Researcher: A tryptophan in a loop stands out at this site on an Actinomycetes pyridoxamine 5'-phosphate oxidase N-terminal domain-containing protein.

The target sequence is: MTPQELSVLADETYVSLTTFRKSGDAVRTAVWIVADGDRLLVTTAPTSGKVKRLGHTTRVELTPCDMRGTLTEGAATVSATATVLSDDETLAAMDAALTRKYGAKYTAIRLAQKVRGTAGQSVAVEVRG

The starting minibinder, 63 residues long, is: QRVTPEDVRAVVRVERDDPEAVFAFVRQEYGRDGDDPGGMSFEEARAEMRRIIREMIRRVLAQ

This is the structural model for those sequences.
């Protein structure tokens, strides 16, 4: 993933994040995505399928999409590497970046997370080139 | 944690005016992939957000 590709993806409202099963089967999920310096960050639950699959392989692909995961026509697919992070500094950076990019939408959803109790915790999927 | 009437109005506004944000939130937070056979539908995501809103209202009324 080049700096130009990172910038293009960071400007998208939704990106299709492709992760892979042990079998090699691709699984696509539409995600919110943010830039943090030379990396992209995705918020997800620690119990998500994305986190489970990244335990088997760090290979990912990213493609601009709509909220339902329909790929943007003519959009390039970017190959990258992803790891799961849960350290306080990364989570704080991700929270700040999501707040800047998505504003009231993200803030309202953070409030709803408080009601869910233990489900209000997230991990970061760090994406690099 | 204290939930305020303003918190409830904020979440209700998002659920009413931006169901795409609700769908993205629930998919990301519940760990259910949209392409998996057990993935959460758009209608299921909206229903779950409404359950959360009802609990927020309950907490406001209980204080």

Modeller: All structures and binding effects here are computed predictions, with no assay behind them.

Researcher: Does the binder mutation I52E leave affinity intact?

Modeller: No, predicted affinity drops sharply. Ile52, in the binder's third helix, lies against target Ala112, Val115 and Arg116. The variant has no reliable pose, but a charge probably suits this largely nonpolar patch poorly.

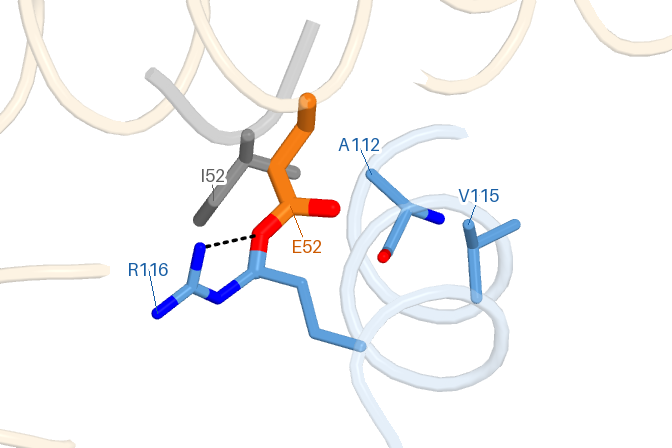
I52E beside target Ala112, Val115 and Arg116, with the old side chain gray, the new one orange and target residues blue. In every panel, a dashed line is a polar contact in that particular model; the discussion ignores those that don't recur across predictions.

Researcher: What do V11I, E20W and D35Y together do to affinity?

Modeller: They are predicted to reduce it. Originally, binder Val11 meets target Ala108, binder Glu20 meets target Met67, and binder Asp35 hydrogen-bonds to target Arg28's backbone. The variant's placement is uncertain, and no single mutation can be blamed.

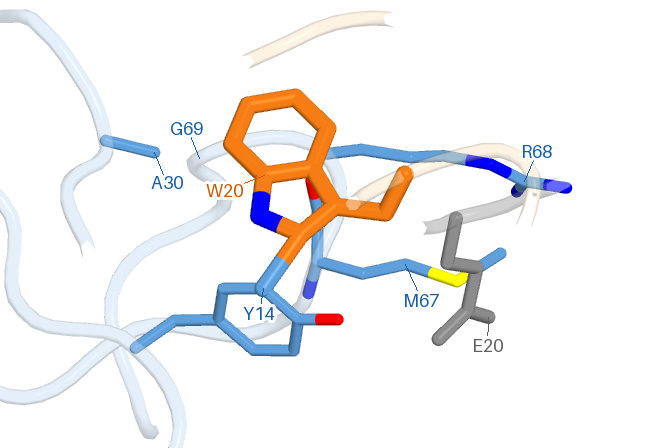
E20W with target Tyr14, Met67 and Arg68.

Researcher: How would M56R change the interaction?

Modeller: It would weaken it greatly, by prediction. Met56, in the binder's third helix, rests on target Val115. No dependable pose emerges with arginine, whose charge is plausibly a poor match for valine.

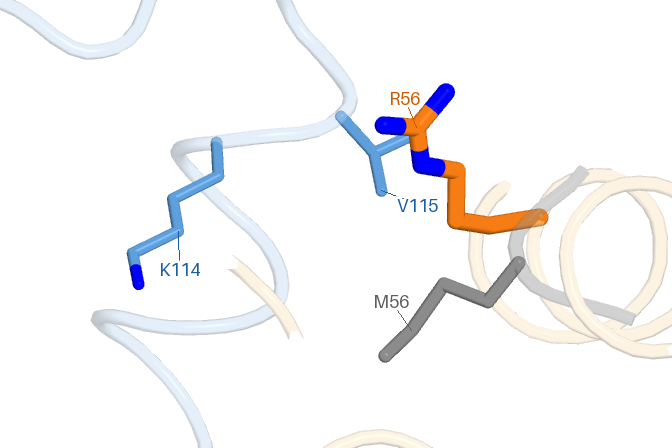
M56R overlaid on the earlier pose, with target Lys114 and Val115.

Researcher: Would Q1E bind more weakly than the best design so far, or more strongly?

Modeller: Probably neither; predicted binding is roughly equal. Either residue at the binder's tip only grazes target Lys114, and the mutation is not kept.

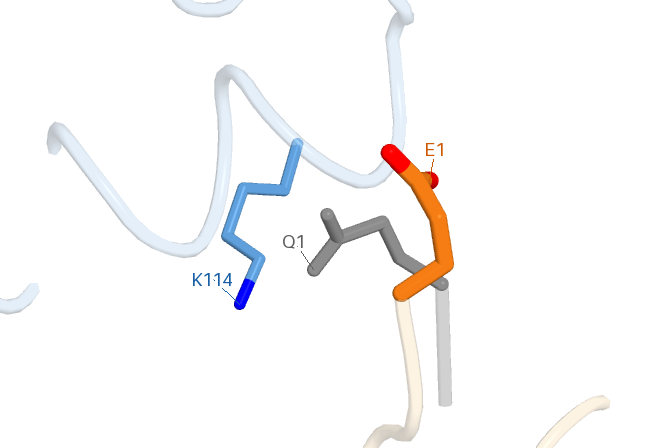
Q1E with target Lys114.

Researcher: If E15F, D35E and I52V were the only differences, would binding remain the same?

Modeller: Yes, about the same in the model. The binder's Phe15 gains contact with target Ala108 and Ile109, its Glu35 trades target Arg28 for a salt bridge to Arg21, and its shorter Val52 loses target Val115. Gains and losses may cancel, and none of these is kept.

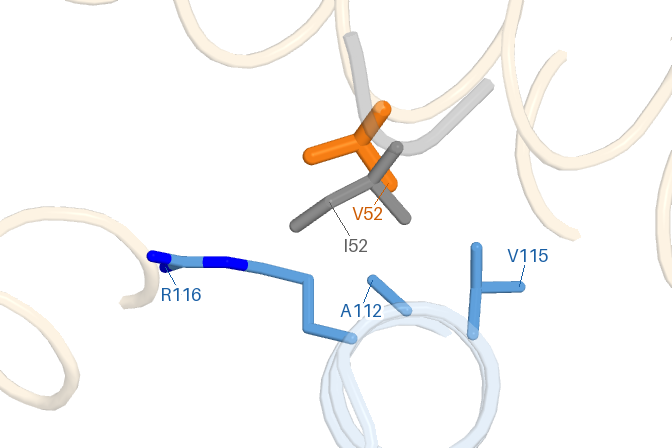
I52V with target Ala112, Val115 and Arg116.

Researcher: Does Q28M leave affinity intact?

Modeller: Yes, predicted affinity is about unchanged. This second-helix position keeps its backbone hydrogen bond with target Ala45, while methionine adds packing against target Trp32 and Thr43. That brings no evident benefit, so the glutamine stays.

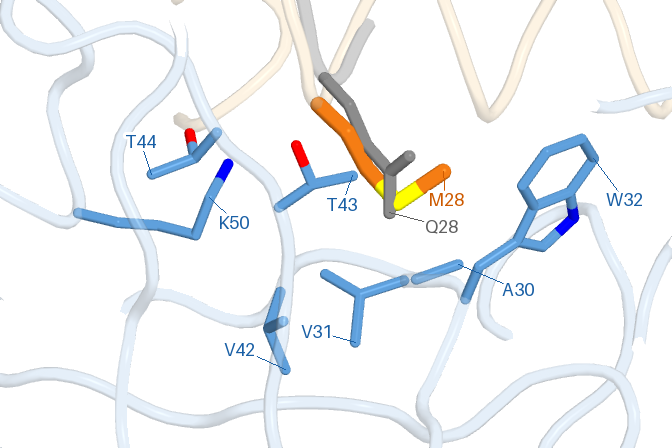
Q28M with target Trp32 and Thr43.

Researcher: What does V11P do to affinity?

Modeller: It reduces predicted affinity severely. Val11, in the binder's first helix, touches target Ala108, and the variant cannot be placed with confidence. Proline lacks a backbone amide hydrogen and probably disrupts the helix.

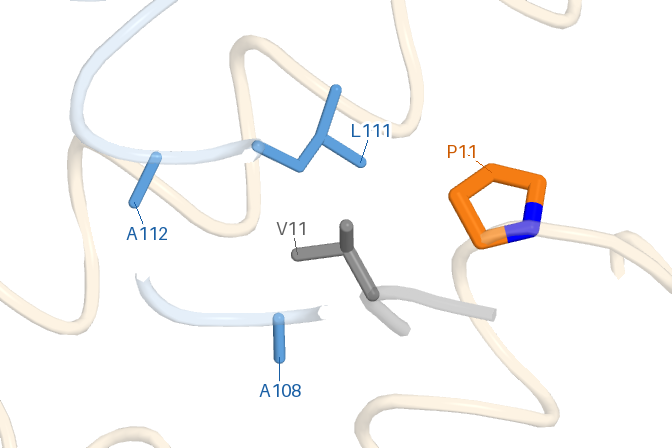
V11P with target Ala108, Leu111 and Ala112.

Researcher: How would D7P, F42Y and M56K change the interaction?

Modeller: They are expected to weaken it greatly. Binder Asp7, Phe42 and Met56 originally meet target Leu111, the Met67–Arg68 pair and Val115, respectively; the new contacts are uncertain. A helical proline and another charge at position 56 are both suspects. The starting design remains the best so far.

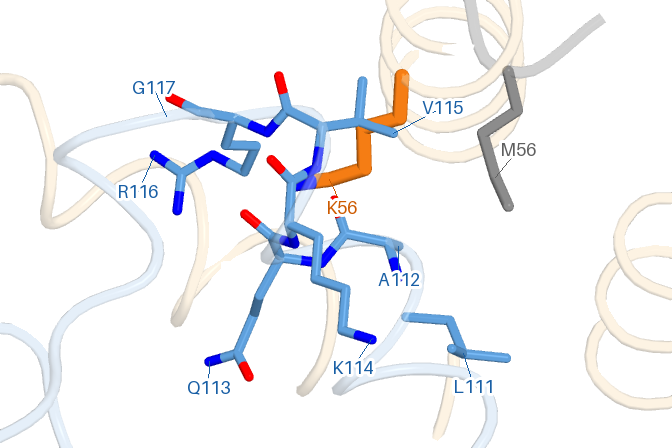
M56K overlaid on the earlier pose, with target Leu111, Ala112 and Val115.

Researcher: Would the D36E variant bind more weakly or more strongly?

Modeller: More strongly, the model predicts, and it is carried forward. Either acid in this binder loop pairs with target Arg53, so that contact alone doesn't explain the gain. Elsewhere, binder Asp7 gains a salt bridge to target Lys114, while some packing is exchanged.

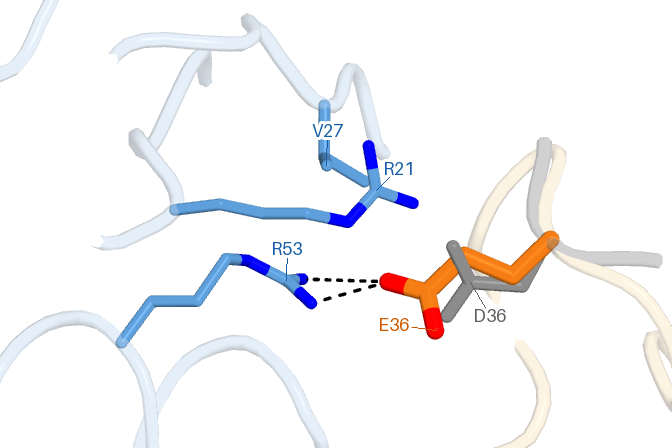
D36E with target Arg21, Val27 and Arg53.

Researcher: If A10L, E20D and G31E were added to that design, would binding remain the same?

Modeller: No, predicted binding increases, and all three are kept. The pose shifts, and binder Leu10 reaches target Thr107. Binder Asp20 retains target Met67, adding a salt bridge to Lys105 and a hydrogen bond from its own backbone to Tyr14. Where glycine made little contact, binder Glu31 pairs with target Lys50 and Arg53. Acids seem to suit these basic surroundings, though this trial cannot divide the credit.

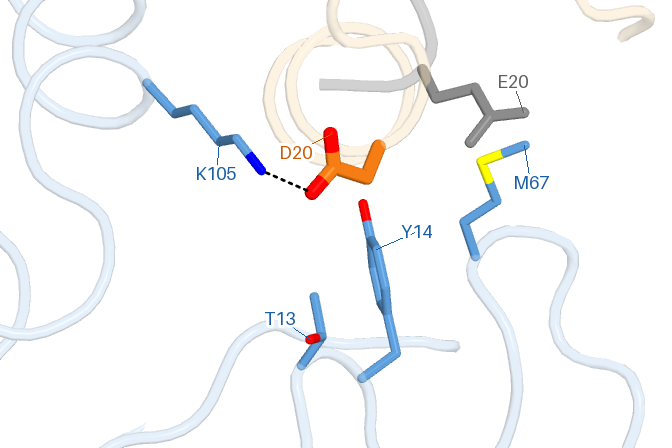
E20D with target Tyr14, Met67 and Lys105.

Researcher: Does E55P leave affinity intact?

Modeller: No, computed affinity falls steeply. Binder Glu55 leans on target Val115, which proline scarcely reaches in the shifted pose. Distortion of the third helix is a likely cause.

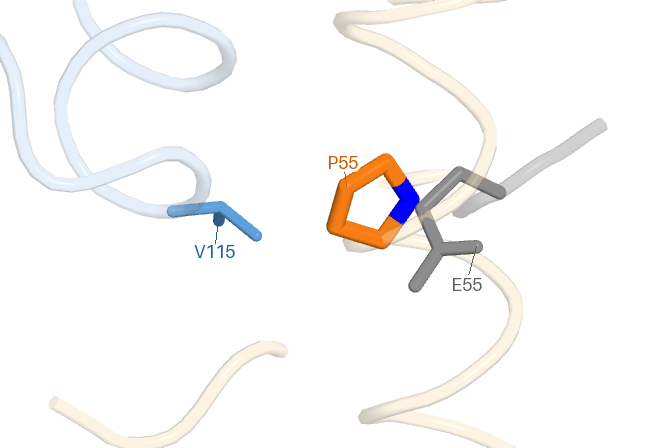
E55P with target Val115.

Researcher: What does A24G do to affinity?

Modeller: It lowers it greatly in the prediction. Ala24, in the binder's second helix, sits against target Trp32, and its backbone hydrogen-bonds to target Tyr14. Glycine holds neither contact. Losing the methyl group may both leave a gap and loosen the helix.

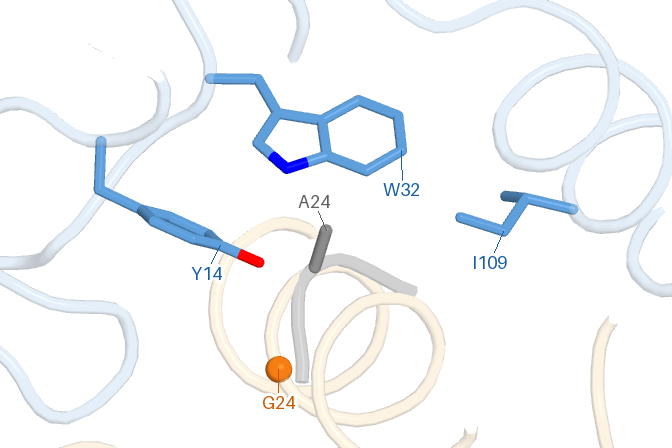
A24G with target Tyr14, Trp32 and Ile109.

Researcher: How would F25A, D33L and E55L change the interaction?

Modeller: They would weaken the modelled interaction greatly. Binder Phe25 spans target Ile109, Ala112 and Arg116, whereas alanine, in a shifted pose, meets Trp32 and Ile109. Binder Leu33 gives up a salt bridge to target Lys52, while binder Leu55 still touches target Val115. Lost aromatic bulk or lost charge could each contribute.

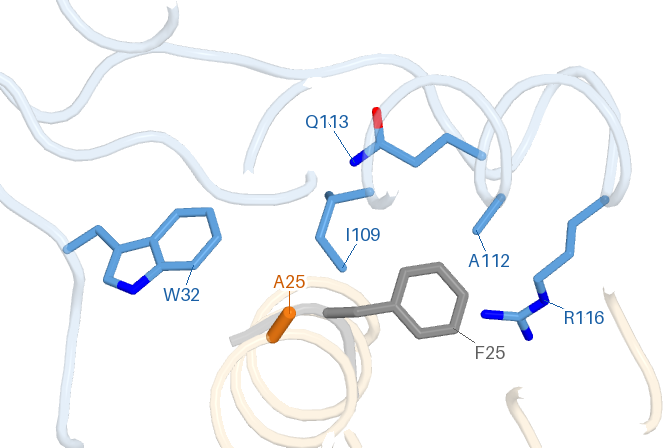
F25A with target Trp32, Ile109, Ala112 and Arg116.

Researcher: Would D20E bind more weakly than the best design so far, or more strongly?

Modeller: More weakly, by prediction. Glutamate keeps target Met67 but loses Tyr14 and Lys105. This reversal isolates binder position 20: with charge unchanged, the shorter aspartate apparently fits better.

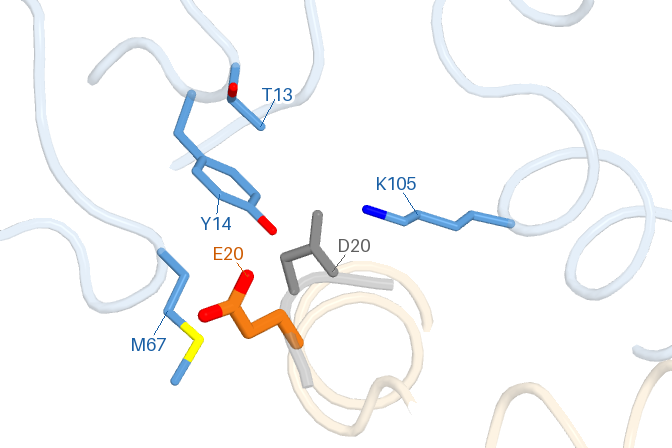
D20E with target Tyr14, Met67 and Lys105.

Researcher: With F23L, I52E and M56L as the only differences, would binding remain the same?

Modeller: No, a large decrease is predicted. The pose moves, and binder Leu23 loses the phenylalanine's contacts with target Met67 and Arg68. Binder Glu52 pairs with target Arg116 but leaves Val115, while binder Leu56 touches target Leu111, Ala112 and Val115. I52E is unfavorable alone in the starting design, so it may contribute despite its salt bridge.

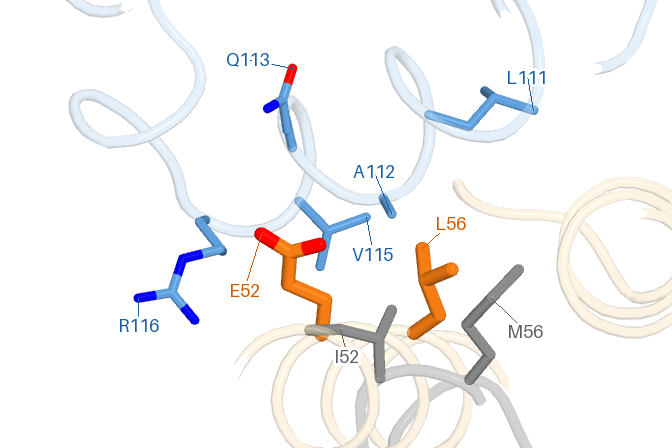
I52E and M56L with target Leu111, Ala112, Val115 and Arg116.

Researcher: Does Y30R leave affinity unchanged?

Modeller: No, predicted affinity actually increases, and the mutation is kept. Tyr30, in the binder's second helix, hydrogen-bonds to target Arg116, whereas arginine makes no lasting contact. The benefit may be indirect: binder Phe25 and Gln28 gain contacts with target Gln113, and binder Arg32 with target Ala45, though other contacts disappear.

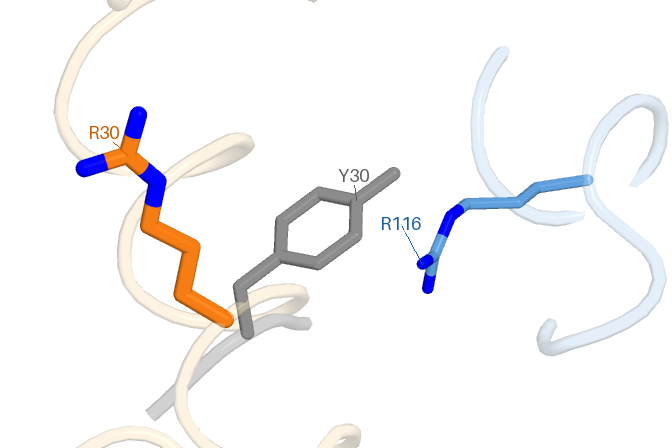
Y30R with target Arg116.

Researcher: What does R59I do to affinity?

Modeller: It cuts predicted affinity sharply. Arg59, in the binder's third helix, lies against target Val115 and hydrogen-bonds to its backbone. Isoleucine only brushes that residue, and the pose shifts, suggesting that reach and hydrogen bonding matter here.

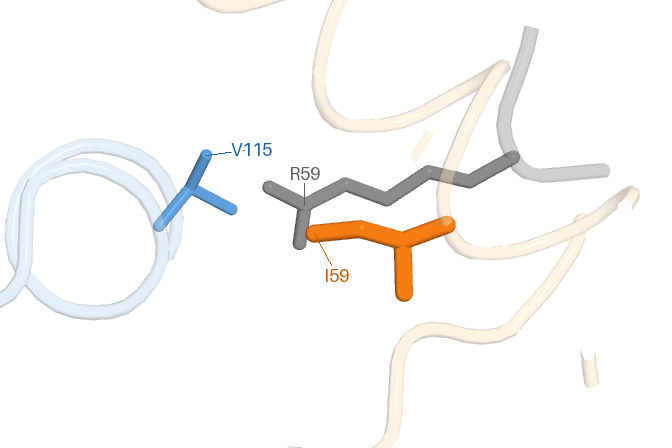
R59I with target Val115.

Researcher: Which design is best overall?

Modeller: The one carrying A10L, E20D, Y30R, G31E and D36E. It is predicted to bind far better than the start, with a confidently modelled interface.

Its sequence is: QRVTPEDVRLVVRVERDDPDAVFAFVRQERERDGDEPGGMSFEEARAEMRRIIREMIRRVLAQ

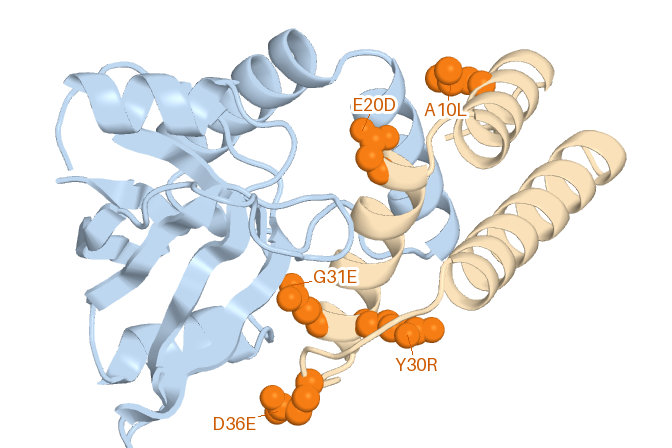
The final complex, with the target pale blue, the binder pale orange and side chains that differ from the start as orange spheres.

Researcher: What does this target want from a binder?

Modeller: The predictions favor nonpolar packing along the target helix from Ala108 to Arg116, supplied by binder Val11, Phe25, Ile52 and Met56, with binder Arg59 reaching the backbone of target Val115. In the binder's second helix, they favor alanine at 24 against target Trp32 and a short acid at 20 beside target Tyr14 and Lys105. Binder Phe23 against target Met67 and binder Glu31 near target Lys50 also appear suitable, though only combined mutations support them. Glutamate at binder position 36 and arginine at 30 are favored too, although neither has a steady target contact in the final complex.

The predictions argue against charges at binder positions 52 and 56, proline within the contacting helices, glycine at 24 and isoleucine at 59. Extra contacts alone do not guarantee better predicted binding.